# Substitutions in a minibinder against a Streptomyces STAS domain

The starting design, an 85-residue minibinder, laid its first and third helices against a mostly helical face of a STAS domain-containing protein from Streptomyces. All structures and binding changes described here were computed, not measured.

Target: MVRLSGEITAKNAERVSEDLLDALVTHPRVLEVDLQRVTYMNSDGGRAFLSTLRQARLHGTRIIVTHTSANASITFQRLGLTQLLDIHEEGAPENGTPDGRSP

Starting design: GGEEEEEEAREEQRGNAAVLRLLIRVDRLAEAHRYNAALRLLRRIQRFVARNPNVSSVVVEYVEESYQFVLRARRRYRRRYGRPN

The two are predicted to dock like this:
Amino acid sequence: MVRLSGEITAKNAERVSEDLLDALVTHPRVLEVDLQRVTYMNSDGGRAFLSTLRQARLHGTRIIVTHTSANASITFQRLGLTQLLDIHEEGAPENGTPDGRSP
Amino acid sequence: GGEEEEEEAREEQRGNAAVLRLLIRVDRLAEAHRYNAALRLLRRIQRFVARNPNVSSVVVEYVEESYQFVLRARRRYRRRYGRPN
């Protein structure tokens, strides 16, 4: 699991990418990325996830992103990443909430 | 303006999603050692992003990284096996 914090922008996207890629070295089946302490993310910050996505696909690793803020979720959506990453705004392990029902 | 910004955001999302979906096909072709096919698809993607200002610069840069990735993979394959794909 990788826990990120603060603002994720062009200033630290390379560092974030390196941390994510380091976590992929062992070829895990699942990489969890916790954004609970992330206060802001822009498109340049989202680039860290694009770079990681190719390596995860090559390794067969599924990336799960948890505790995304509204801002981070909007950024992932604008970049087209919501269809490629498993994004969990509240971290609940359910079938999903699109129909508004709880199991 | 709320409505203009929402329309631009939707266009950006659509363009980015389309590119990323095609890049998945590029990756699958490269995994199958179909490098020339992957590069042909990448050149089509490059033309699409050149004509579509709604695609984010971050995604455009990712397309360029994908192109370099496939070139390097083809070079390694040719060096090891001696055949272009």

On helix 1 of the binder, L20 and I24 packed into a largely leucine-lined target patch, flanked by hydrogen bonds from Q13, N16 and R21 and a salt bridge from D27. On helix 3, V58, Y62 and F69 supplied packing, while E61 and E65 paired with target R47 and S66 hydrogen-bonded to target R54. Each mutant was made from, and compared with, the running best.

## 1. A17I/I45V/F69Y

A17 grazed target G80, I45 made no lasting target contact, and F69 lay against target R54 and L58. The modelled interface improved, and all three substitutions were carried forward. I17 reached target Q83, Y69 kept only R54, and binder E31 gained a salt bridge to target R57. The larger side chain at 17 may have filled spare space, though its effect was not isolated.

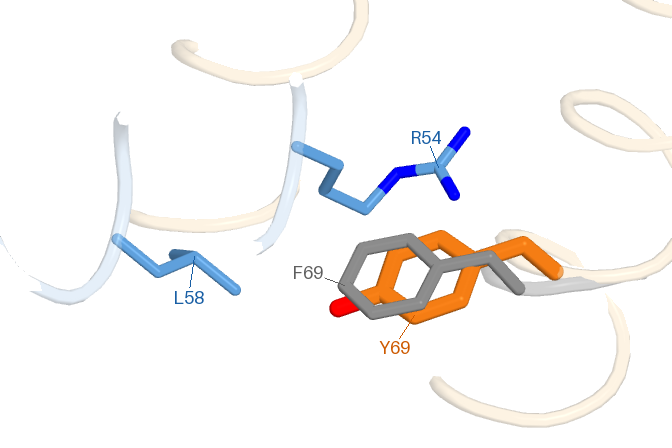
F69Y beside target R54 and L58, with the old side chain gray, the new one orange and target residues blue. Each close-up shows one of several predicted models, with close polar atoms joined by dashes; some don't hold up in repeat predictions, and the text doesn't count them.

## 2. E12G/Y62R

E12 formed a salt bridge with target R78, and Y62 rested on target L50. A large predicted loss followed, with no reliable binding pose. Glycine removed a charge pair and tends to loosen helices, while arginine brought positive charge to an arginine-rich face; either could have been responsible.

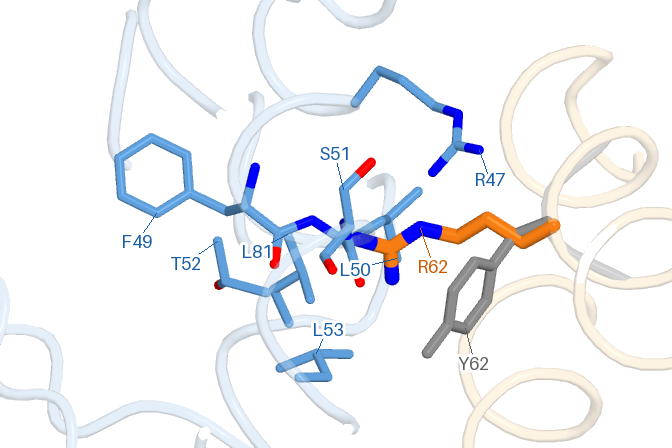
Y62R overlaid on the earlier pose, near target R47, L50 and L53.

## 3. I17A/S56D/E65L

I17 packed against target Q83, while loop residue S56 and helix 3 residue E65 only brushed target L79 and S51, respectively. The combination was predicted to be severely damaging and could not be placed with confidence. Since the starting design had accommodated A17, suspicion fell more on the other two substitutions.

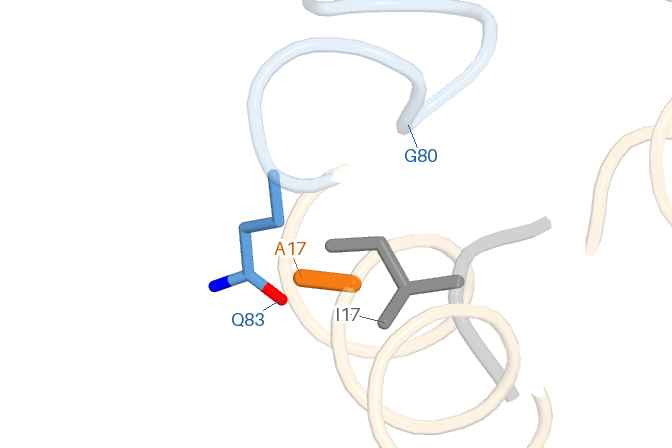
I17A beside target G80 and Q83.

## 4. S66Y/Y69F

Both old residues met target R54, S66 by a hydrogen bond and Y69 by packing. The modelled interface deteriorated sharply. Both new rings lay against R54, but the hydrogen bond disappeared, as did binder E31's salt bridge. F69 had been present at the start, making bulk at 66 the likelier cause.

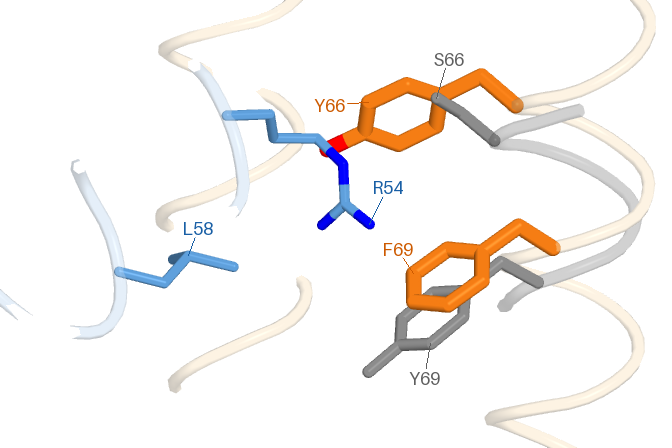
S66Y and Y69F near target R54 and L58.

## 5. A9I/E65Y

A9, early in helix 1, lay just within reach of target R78, as E65 did of target S51. The predicted loss was large. I9 packed on R78, but Y65 found no stable partner, and binder Q13, R21 and E31 each lost a contact. Removing an acid near the target's arginines may have outweighed the added packing.

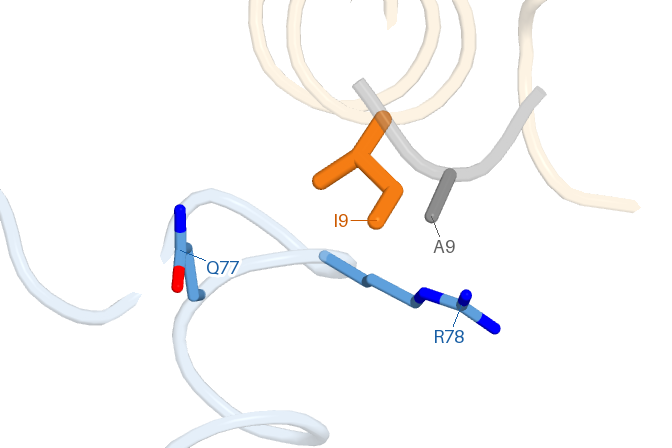
A9I beside target Q77 and R78.

## 6. Y62I/S66E

Y62 covered target L50, and S66 hydrogen-bonded to target R54. This mutant was predicted to be highly damaging. I62 nevertheless packed on target R47 and L50, and E66 formed a salt bridge with R54. These plausible contacts did not explain the result, although binder Q13 and R21 lost contacts elsewhere.

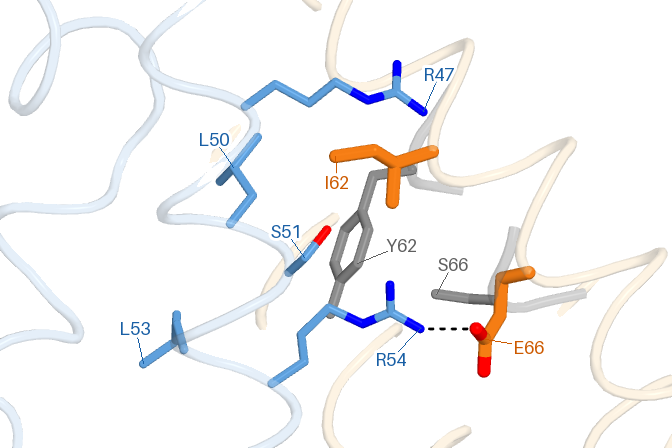
Y62I and S66E near target R47, L50 and R54.

## 7. I17R/E31A/Y69K

I17 touched target Q83, E31 paired with target R57 and packed on L58, and Y69 leaned on target R54. The substitutions were predicted to be tolerated, without displacing the running best. R17 still packed on Q83, A31 scarcely reached L58, and K69 made no lasting contact. New packing by binder L20 and L23 against target R54 perhaps compensated.

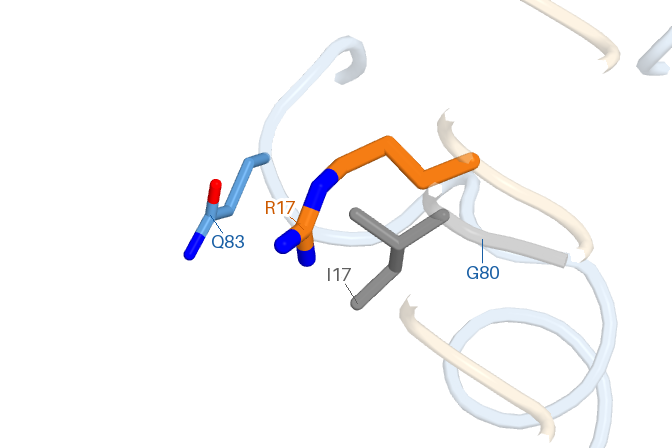
I17R beside target G80 and Q83.

## 8. E12L/S56T

E12 both packed and paired with target R78, whereas S56 skimmed target L79. The outcome was a heavy predicted loss, and no dependable pose emerged. Leucine suits helices, so the missing charge offered an explanation shared with E12G, but the branched threonine might equally have disturbed the loop.

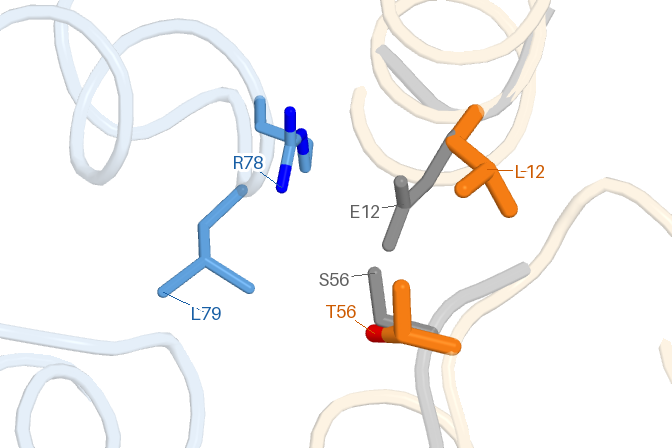
E12L and S56T overlaid on the earlier pose, near target R78 and L79.

## 9. Q13E/S66T

Q13 hydrogen-bonded to the backbone of target Q77 and packed on Q77 and R78; S66 bonded to target R54. The pair was predicted to be advantageous and joined the running best. E13 retained only the Q77 packing, T66 preserved the hydrogen bond, and binder V58 gained contact with target L79. Extra negative charge near R78 or a firmer fit at 66 could have helped.

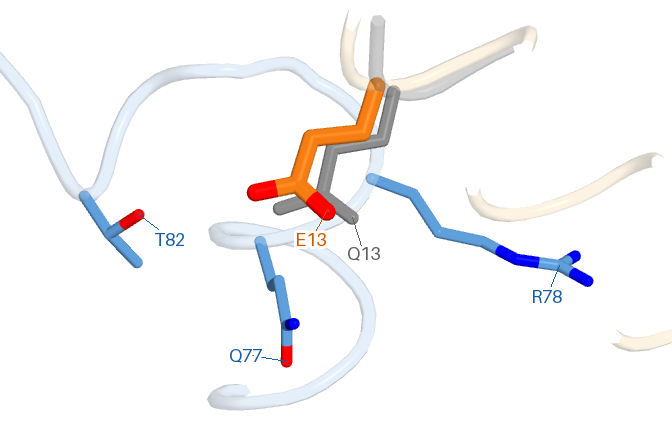
Q13E near target Q77, R78 and T82.

## 10. V49I/E61D/Y67R

Of these three residues, only E61 engaged the target, through a salt bridge to R47. The modelled interface held level, and the mutant was not retained. None of the new side chains made a stable target contact. The shorter aspartate apparently fell short of R47, suggesting that this bridge was dispensable.

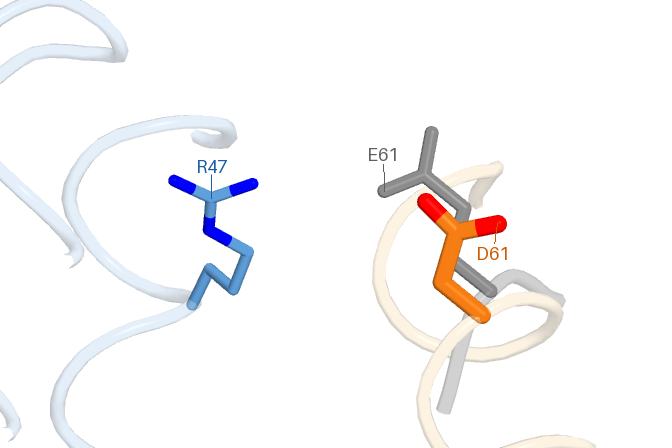
E61D beside target R47.

## 11. E31S/S56W/E61W

E31 rested on target L58, S56 lay at the edge of target L79, and E61 paired with target R47. A severe predicted loss left the binder without a credible pose. Contacts at 31 and 61 had been given up before at little cost, so crowding by either tryptophan seemed more likely, perhaps compounded by removing two acids.

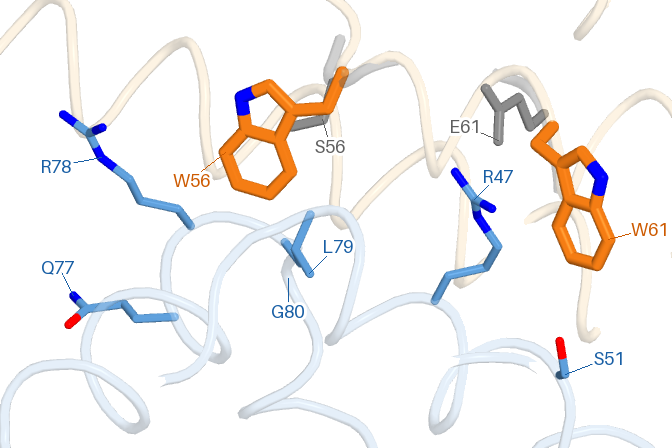
S56W and E61W overlaid on the earlier pose, near target R47, R78 and L79.

## 12. L20T/S56F/V58K

L20 nestled against target L50, G80 and L84, V58 against target S43, R47, L50 and L79, and S56 brushed L79. The modelled interface deteriorated drastically, with no trustworthy placement. Threonine probably underfilled the hydrophobic patch and lysine put positive charge beside R47, though F56 could also have contributed.

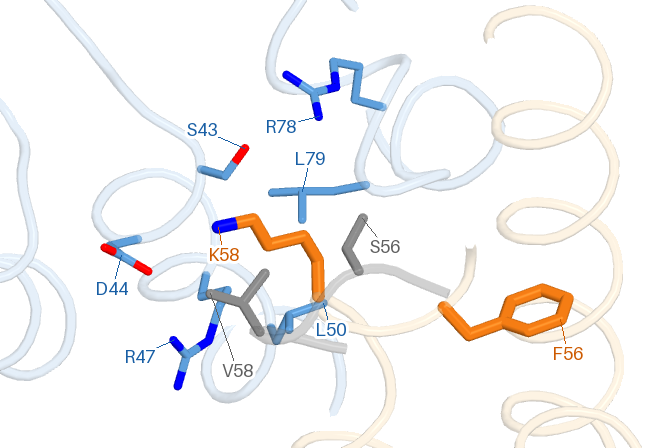
V58K and S56F near target S43, R47, L50 and L79.

## 13. E13D/Y62F

E13 touched target Q77, while Y62 packed on target L50 and hydrogen-bonded to its backbone. These conservative substitutions were predicted to be very damaging. The pose shifted: D13 paired with target R78, binder E12 and N16 lost their bonds to it, and F62 spread across target R47, L50, S51 and R54. Either the missing hydroxyl or competition for R78 may have moved the binder.

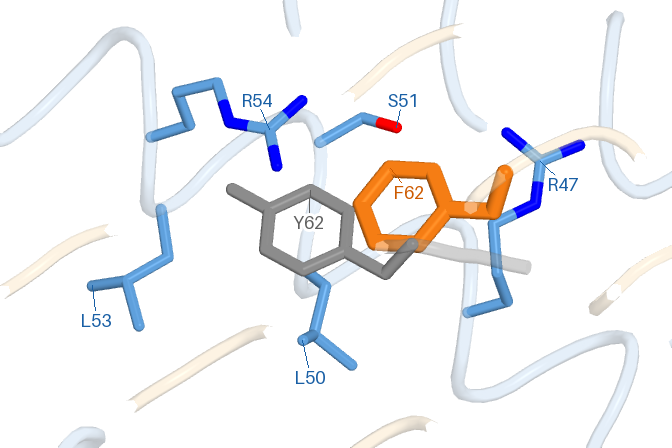
Y62F near target R47, L50, S51 and R54.

## 14. R28E/V49I

R28 sat close to the like charge of target R57, and V49, on helix 2, had no regular target partner. There was no clear predicted gain or loss, so the running best stood. E28 only grazed R57 and formed no salt bridge, suggesting that the original repulsion had cost little.

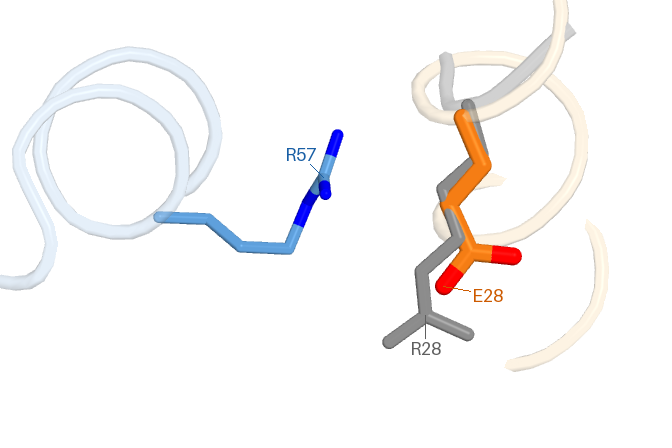
R28E beside target R57.

## 15. V60A/E61D

V60, on helix 3, made no sustained target contact, while its neighbour E61 paired with target R47. The modelled interface deteriorated. D61 lost the bridge, and binder V58 left target L50 and picked up D44. Because E61D had been tolerated earlier, V60A was the likelier cause, possibly by loosening support for the helix.

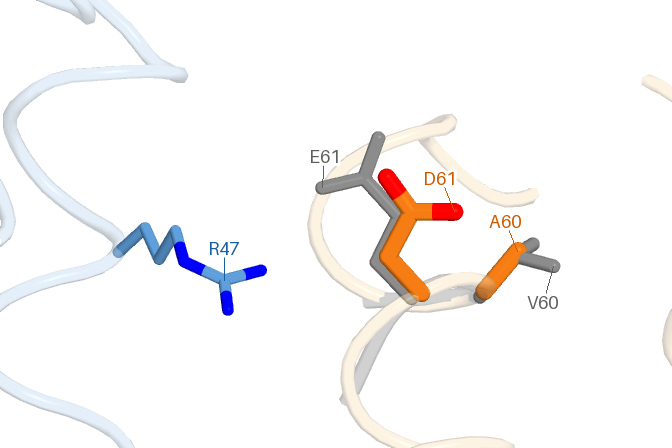
V60A and E61D near target R47.

## 16. E61D/N85Q

E61 supplied the bridge to target R47; the terminal N85 had no lasting contact. This mutant was predicted to be tolerated but was not kept. The bridge again disappeared, while binder E13 gained a hydrogen bond to target Q77, reinforcing the case against V60A in the previous mutant.

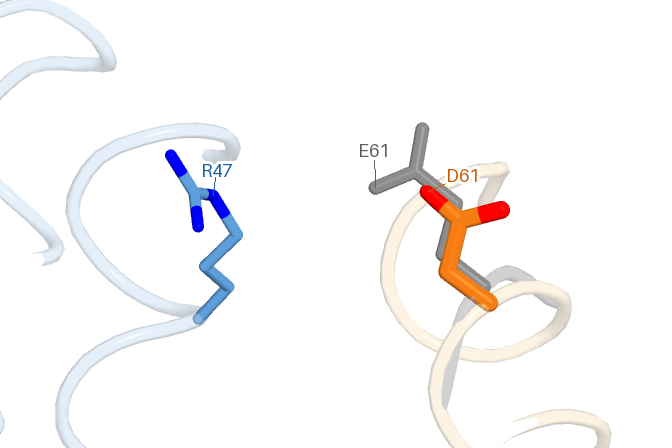
E61D next to target R47.

## 17. L29Y/V60A

Neither L29, on helix 1, nor V60 consistently touched the target. The result was a predicted loss. Their replacements made no stable contacts either, but binder I24 lost target L84 and V58 again lost target L50. The recurrence pointed to an indirect role for V60, although Y29 could not be excluded.

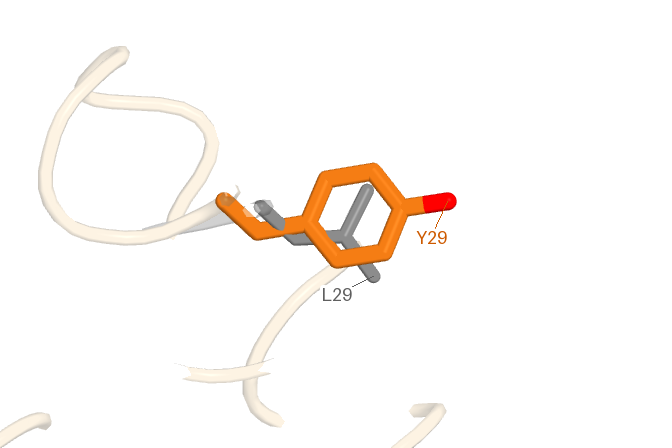
L29Y, with no target residue close enough to be drawn.

## The resulting design and what the predictions favor

The best design was mutant 9, carrying Q13E/A17I/I45V/S66T/F69Y. Its interface was confidently modelled and represented a large predicted gain over the start.

Final design: GGEEEEEEAREEERGNIAVLRLLIRVDRLAEAHRYNAALRLLRRVQRFVARNPNVSSVVVEYVEETYQYVLRARRRYRRRYGRPN

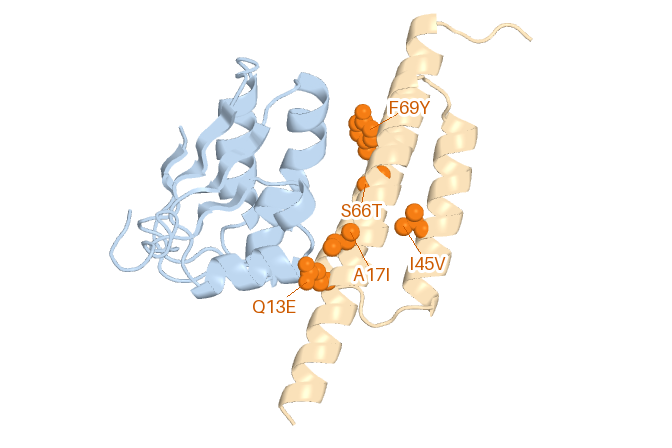
The final complex, with the target pale blue, the binder pale orange and side chains that differ from the start as orange spheres.

The predictions favored a hydrophobic centre with an acidic rim. Binder L20, I24 and V58 covered target L50, L79 and L84, with I17 extending the packing to Q83. Around them, binder E12 paired with target R78, N16 bonded to that residue's backbone, and D27 paired with target R54 and R57. Position 62 fared best as tyrosine, offering both a ring and a hydroxyl to target L50, and position 66 as a small hydroxyl-bearing residue facing R54. The side-chain contacts at 31, 61 and 69 appeared more expendable, and reversing the charge at 28 brought no predicted benefit.

Since substitutions always came in groups, the warnings remain inferences. The predictions argued against removing the acids at 12 and 65, replacing S56 or Y62, placing large side chains at 66, putting polar or charged residues at 20 and 58, and shrinking V60, even though it made no steady contact with the target.